Reshaping a minibinder against a Klenkia GAF domain-containing protein

Target, a GAF domain-containing protein from Klenkia (possibly a single domain of it): MTGNSAAAVAGQLTDLVESVAAILDVECVGLLLRDSDDQLRTITTSGAAAAALERGQVASGVGPGPDVQRAGVPVAVPDVLAVPDYAGLAVLVRDDGVRAVLSAPVMADDAVIGNLNAVDAWPHGWTDRQQAALQTFAALVADLLLLSAAGRGQDVAHLTDGLAEQDGAPS

Starting minibinder, 75 residues: MSEEEKIYLKEFLEHFFSPFKQFKDDVPPKKLKKYPKLFKSIYEEYSPEIEEFLDEVMKEYNIDKDEFEKFLDIV

Backbone model:
Amino acid sequence: MTGNSAAAVAGQLTDLVESVAAILDVECVGLLLRDSDDQLRTITTSGAAAAALERGQVASGVGPGPDVQRAGVPVAVPDVLAVPDYAGLAVLVRDDGVRAVLSAPVMADDAVIGNLNAVDAWPHGWTDRQQAALQTFAALVADLLLLSAAGRGQDVAHLTDGLAEQDGAPS
Amino acid sequence: MSEEEKIYLKEFLEHFFSPFKQFKDDVPPKKLKKYPKLFKSIYEEYSPEIEEFLDEVMKEYNIDKDEFEKFLDIV
């Protein structure tokens, strides 16, 4: 009955975020998803700076990821330490190589169910090409989640509960 | 495989191949190992259904099958 186990899906998502980091030539990439309690959870990251970003966004409730959740469109930030509204995030990540951040919404059925975040350790702008590419990869995340959830006979939010239990584990 | 699953699988393939030509020449093969690995993982689970869609999607994005198979061998 099970199409993919939660551990297998977590491994696929980790391969995806590592690929995105390589393809976009950014330091690392991270993925946040909404669980069945509508809480953003860190699902996987390709490196320490992304892990720090995701922890900081979850703990502070502010940042490009939360902004994407509200806006439903990409948010490109040349330097998160320079955005006054992100002061709560900045204090948590200032020593962790988190400077330029590009966030894209993960969309399922017109709902923003998470965000995919690219991180670099130095400030810089983000090109339209980078933004479009990250959006395509966020769509790929959504396709994988929807495919896996359908194969398991459950919704994505409950699949995310299982994925969050895999948090921090390399596949 | 349900009709819902087939829809998501086809969308997965389309989004997977959409940037293919753009990045395959720009990224060193050593750094790209996890993207073919992701495809192989999905292929192992859904290979009968993927064969149904694969030629159509690769034609839509103008991807040569031999080039793609070489890409999969990067791993």

The site spanned two helical stretches of the target, Gln12 to Ile23 and Arg129 to Gly151, plus loop residues Asn4 and Asp25. Hydrophobic side chains such as Ile23, Phe137, Leu140 and Leu147 lay alongside acidic Asp15, Glu18 and Asp143. The binder's first helix mainly faced the later stretch, and its second helix the earlier one.

All structures and outcomes here were computed, not measured in a lab. Each round made substitutions in the template, meaning the leading binder at that point, and was judged against it.

1. Together, p.Glu11Thr and p.Phe16Val made the modelled interaction much weaker. In the binder's first helix, Thr11 removed a negative charge near target Asp143, which should have been welcome, but the small Val16 hardly reached target Leu140, where phenylalanine had rested. Binder Lys34 also lost its salt bridge to target Asp15. Neither substitution was tested alone.

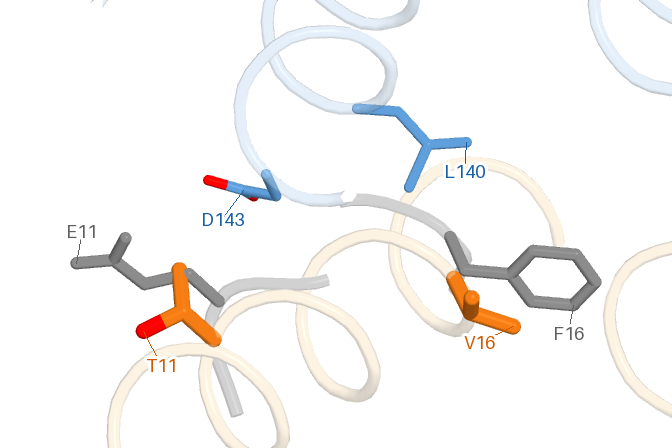
Substitutions p.Glu11Thr and p.Phe16Val by target Leu140 and Asp143, with old side chains gray, new ones orange and target residues blue. Only one of the repeated predictions is pictured each time, with dashes for its possible hydrogen bonds; the description keeps to bonds found in a majority of the models.

2. With p.Tyr35Arg and p.Ile42Leu, predicted affinity decreased sharply, and the binder could not be placed reliably. Its second-helix Tyr35 had lain against target Ser19, Ile23, Phe137 and Leu140, whereas Ile42 only grazed the target. A charge in that mostly oily patch seemed the likelier culprit, though the pair could not be separated.

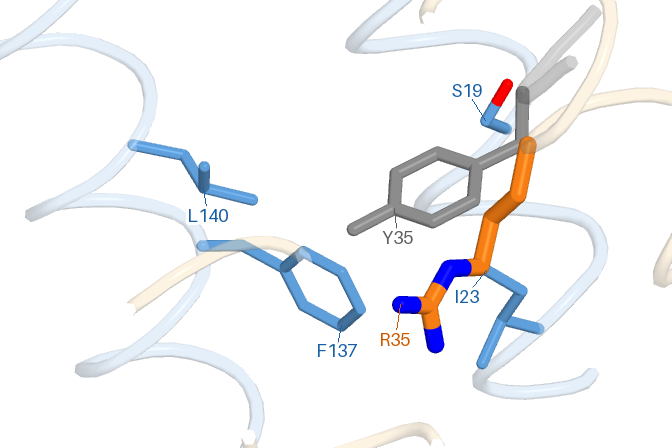
Substitution p.Tyr35Arg with target Ser19, Ile23, Phe137 and Leu140.

3. The substitution p.Lys34Arg left predicted binding essentially unchanged. On the binder's second helix, arginine formed the same salt bridges to target Asp15 and Glu18 as lysine. Either long, positive side chain apparently suited this acidic spot, and the template kept lysine.

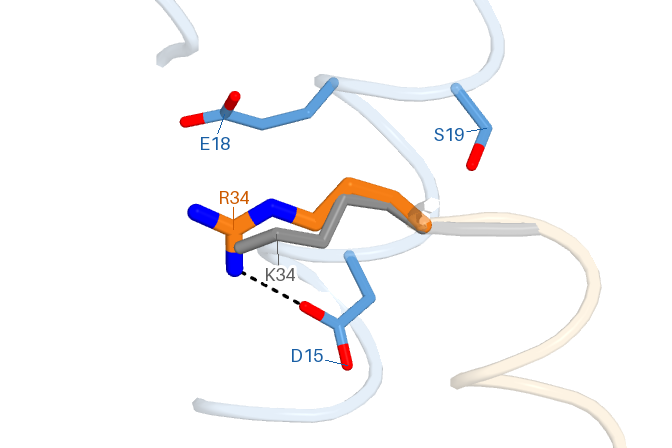
Substitution p.Lys34Arg with target Asp15, Glu18 and Ser19.

4. Combining p.Phe12Trp and p.Tyr46Arg gave a large predicted loss, with no trustworthy model of the complex. Binder Phe12 had nestled among target Leu140, Asp143 and Leu144, while Tyr46 covered target Leu147. Tryptophan may have been too bulky, arginine too polar, or both.

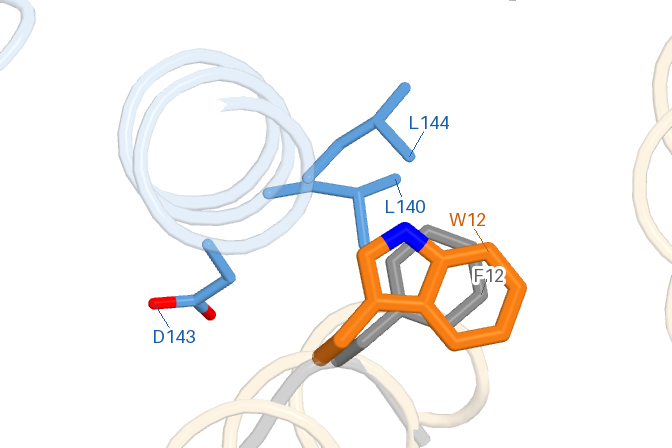
Substitution p.Phe12Trp with target Leu140, Asp143 and Leu144.

5. The p.Tyr35Phe variant was a poorer predicted binder. Phenylalanine preserved the backbone hydrogen bond with target Ser19 and touched all the same target residues, so the contacts did not explain the decline. It did suggest that tyrosine's hydroxyl, the only group removed, had some value.

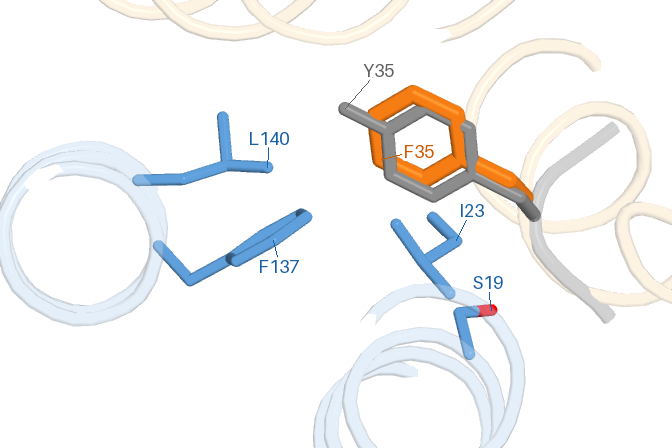
Substitution p.Tyr35Phe with target Ser19, Ile23, Phe137 and Leu140.

6. After p.Phe16Gln, predicted binding was far weaker. Glutamine still reached target Leu140, but a polar amide is a poor partner for leucine. Elsewhere, binder Phe23 picked up target Arg129 and Ala133, and binder Lys34 let go of Asp15, suggesting that the binder had shifted.

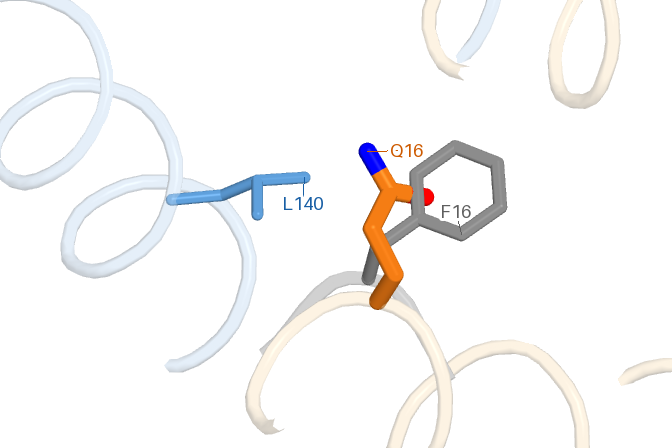
Substitution p.Phe16Gln with target Leu140.

7. Introducing p.Leu38Phe made little difference to predicted affinity. Leucine, on the binder's second helix, had contacted target Gln12 and Leu16, and the larger ring added Leu140 and Leu144. However, the first helix lost contacts with target Leu144, Ala150 and Gly151, perhaps cancelling the benefit. Leucine stayed.

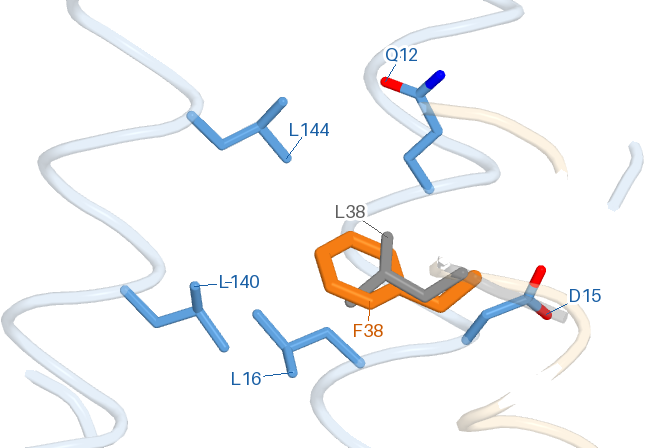
Substitution p.Leu38Phe with target Gln12, Leu16, Leu140 and Leu144.

8. With p.Ser41Asn, the modelled interaction got weaker. The second-helix serine had hydrogen-bonded to target Gln12, which asparagine merely brushed. Binder Phe12 and Phe16 also lost contact with target Leu144 and Leu140, respectively. The short hydroxyl side chain probably fitted this gap better than the longer amide.

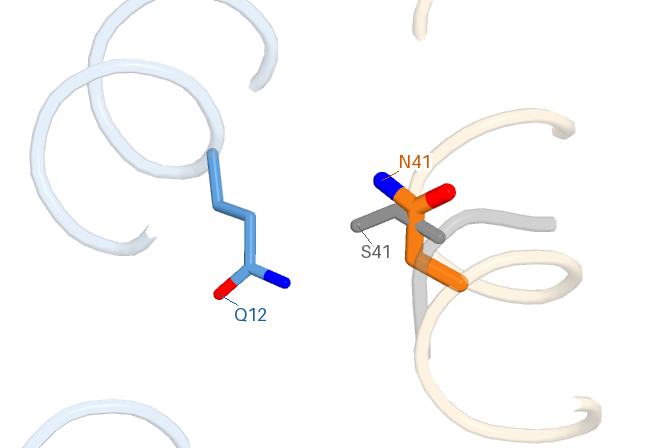
Substitution p.Ser41Asn with target Gln12.

9. For p.Phe16His, predicted affinity decreased steeply. The smaller, more polar ring scarcely met target Leu140. Alongside the valine and glutamine variants, this suggested that binder position 16 needed a large hydrophobic side chain, possibly as much to support the binder's own shape as to touch the target.

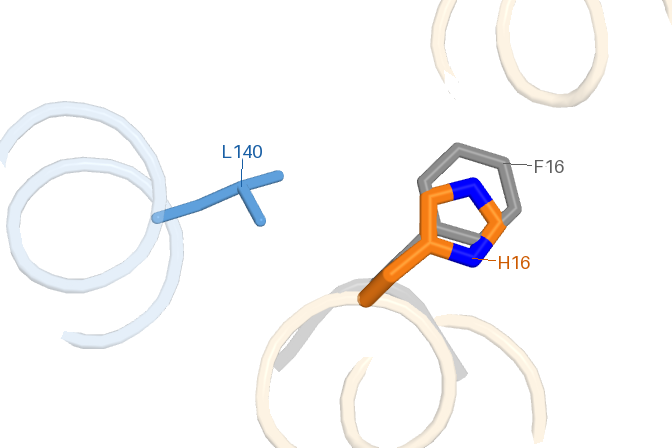
Substitution p.Phe16His with target Leu140.

10. The pair p.Asp26Tyr and p.Lys34His produced a predicted gain and became the template. Binder His34 traded lysine's salt bridges for a hydrogen bond to target Asp15 while staying against Glu18. At the end of the first helix, Asp26 had grazed target Arg129, but Tyr26 found no lasting partner. Binder Glu45 gained a hydrogen bond to target Asn4, while Phe16 and Tyr35 drew away from target Leu140. Neither substitution could be credited alone.

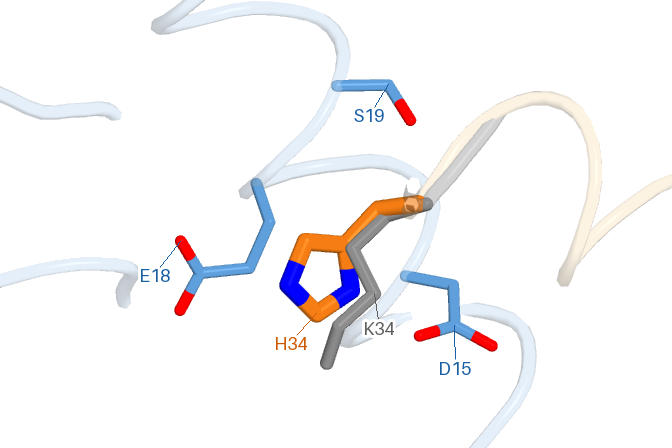
Substitution p.Lys34His with target Asp15, Glu18 and Ser19.

11. Pairing p.Val27Thr with p.Leu38Ala yielded a much poorer predicted binder. In the binder's loop, threonine gave up valine's light contact with target Ala22 and Ile23. Ala38 kept target Leu16 and touched Asp15 but lost Gln12, and the hydrogen bonds from binder Phe12 and His34 disappeared. Both substitutions reduced hydrophobic surface, which plausibly loosened the fit.

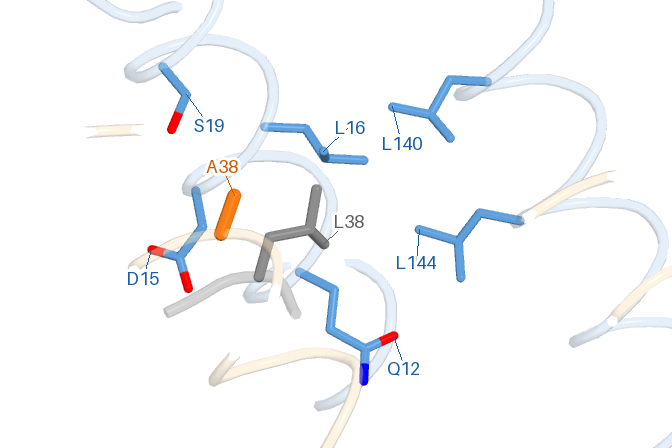
Substitution p.Leu38Ala with target Gln12, Asp15 and Leu16.

12. On its own, p.Lys31Arg brought a large predicted loss. The second-helix lysine had formed a salt bridge with target Asp25. Arginine still touched that residue, but hydrogen-bonded to the backbone of target Ile23 instead. Binder Phe23 moved from Ile23 toward Ala133 and Phe137, and binder Pro19 lost Phe137, so the cost may have come from this rearrangement.

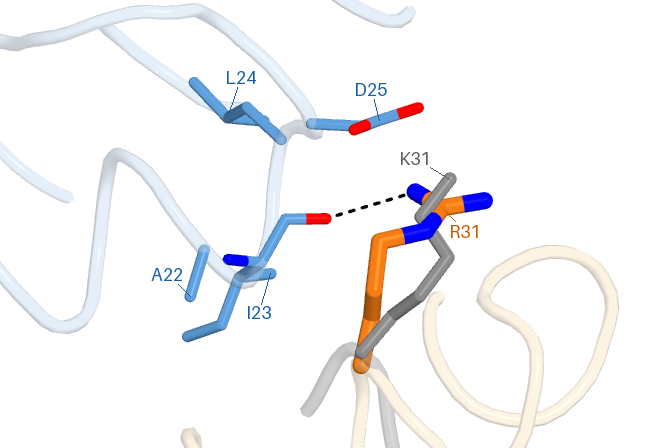
Substitution p.Lys31Arg with target Ile23 and Asp25, the old binder laid onto the new pose.

13. With p.Pro19Leu, predicted binding was stronger, and this design became the template. Proline, in the binder's first helix, had touched target Thr136 and Phe137; leucine kept both and extended to Ala133. Binder Val27 also settled against target Ile23, although Lys37 lost its salt bridge to target Asp15. Leucine probably filled the hydrophobic patch better, and it may have steadied the helix by restoring the backbone hydrogen-bond donor that proline lacks.

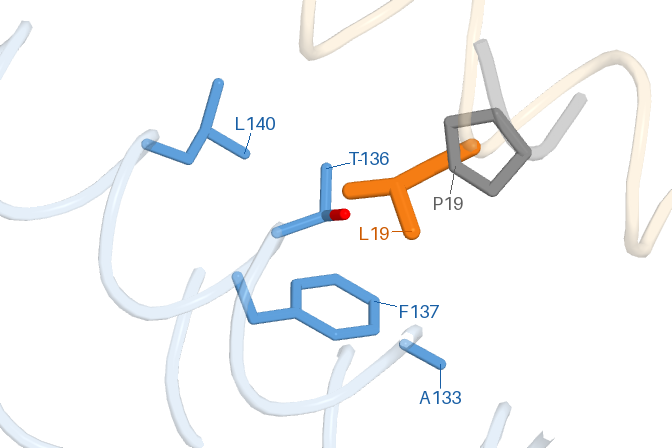
Substitution p.Pro19Leu with target Ala133, Thr136 and Phe137.

14. Making p.Glu11Asp and p.Lys31Arg together left predicted affinity about level, and neither was kept. Binder Asp11 remained a negative charge near target Asp143. This time Arg31 retained the salt bridge to target Asp25 and hydrogen-bonded to the backbone of Ala22. The surviving bridge might explain the contrast with round 12, but binder positions 11 and 19 differed too.

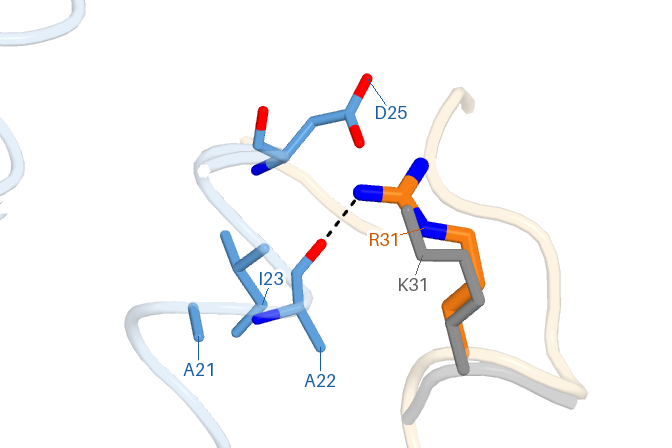
Substitution p.Lys31Arg with target Ala22, Ile23 and Asp25.

15. The combination of p.Leu9Val and p.Glu11Asp gave neither a predicted gain nor a loss. Valine, early in the binder's first helix, still reached target Leu147, so a smaller hydrophobic residue seemed sufficient. Asp11 again left the like-charge pairing with target Asp143 in place. The template stood.

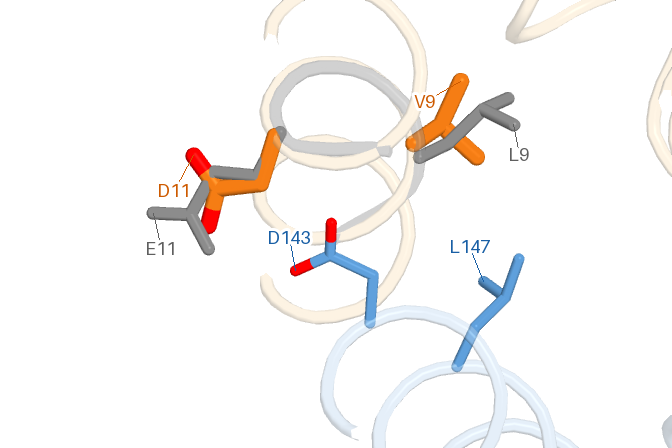
Substitutions p.Leu9Val and p.Glu11Asp with target Asp143 and Leu147.

16. After p.Tyr61Lys, the modelled interaction was much the same. The position lay on the binder's third helix, where neither side chain consistently met the target, which probably explained the indifference. Tyrosine was retained.

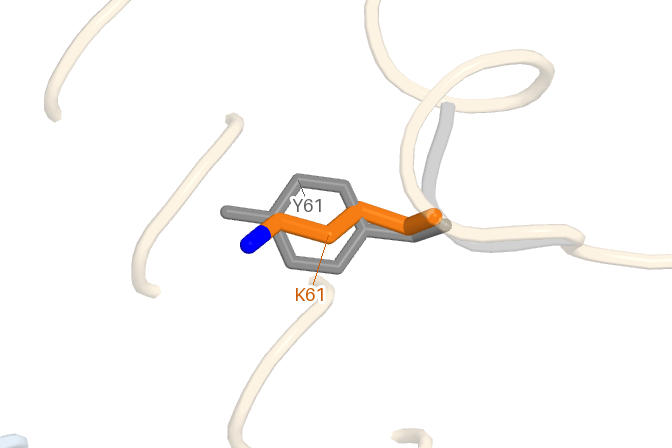
Substitution p.Tyr61Lys, with no target residue close enough to draw.

17. The p.Tyr26Ile variant was a comparable predicted binder and was not adopted. In this template, binder Tyr26 only skimmed target Arg129, and isoleucine made no stable contact. The aromatic ring thus seemed dispensable, though round 10 might still have benefited from removing aspartate here.

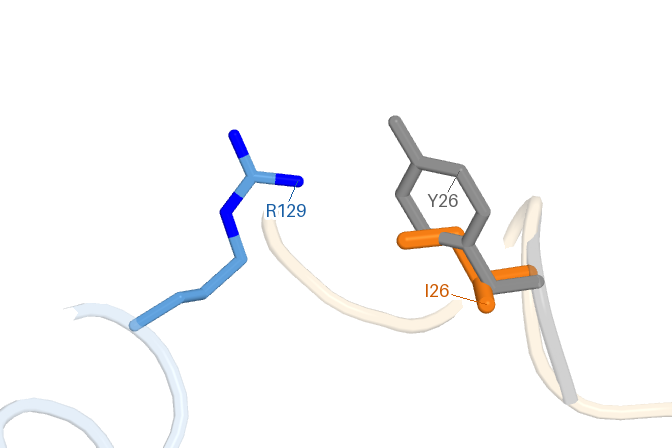
Substitution p.Tyr26Ile with target Arg129.

18. With p.Gln22Glu, predicted binding held steady. The first-helix glutamine had no regular target partner, whereas glutamate formed a salt bridge with target Arg129. Such a bridge at the rim may have earned little because water competes for both charges. The template kept glutamine.

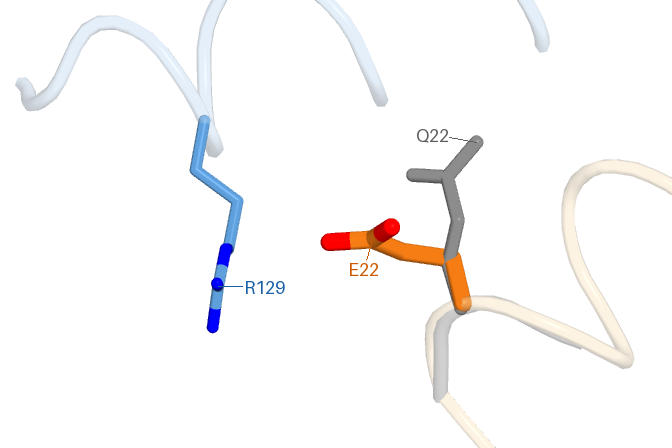
Substitution p.Gln22Glu with target Arg129.

The best design was the template from round 13, carrying p.Pro19Leu, p.Asp26Tyr and p.Lys34His. It was a far better predicted binder than the start, with a confidently modelled interface.

Final sequence: MSEEEKIYLKEFLEHFFSLFKQFKDYVPPKKLKHYPKLFKSIYEEYSPEIEEFLDEVMKEYNIDKDEFEKFLDIV

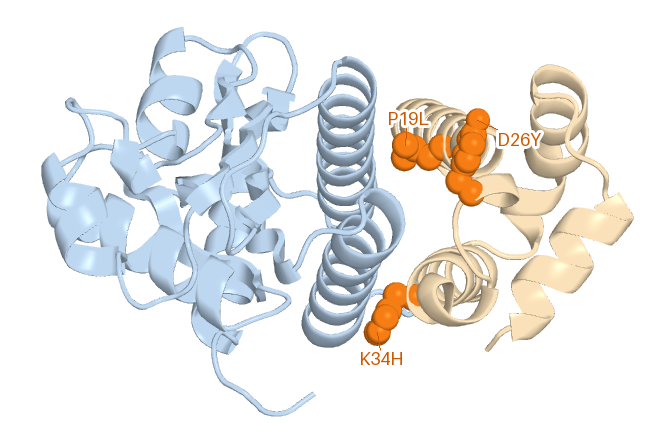
The final complex, with the target pale blue, the binder pale orange and side chains that differ from the start as orange spheres.

For this target, the predictions favored hydrophobic coverage from both contacting helices. On the binder's first helix, that meant Tyr8 and leucine or valine at position 9 by target Leu147, Phe12 against target Leu140 and Leu144, and Leu19 over target Ala133, Thr136 and Phe137. Phe16 was worth keeping even without a firm target contact in the final model. On the second helix, they favored Tyr35 by target Ile23 and Phe137, and a sizeable hydrophobic residue at position 38 by target Leu16.

Around this core, the favored polar partners were binder Lys31 for target Asp25, Ser41 for target Gln12, and His34 for target Asp15, though histidine arrived only alongside Tyr26. The predictions argued against polar residues at binder position 16, phenylalanine at 35 and asparagine at 41, and arginine at 31 was unreliable. Val16, Trp12, Thr27, Arg35, Ala38 and Arg46 also warranted caution, although each was tried only in a pair. Extra contacts alone, whether from a larger ring or a salt bridge at the rim, did not ensure stronger predicted binding.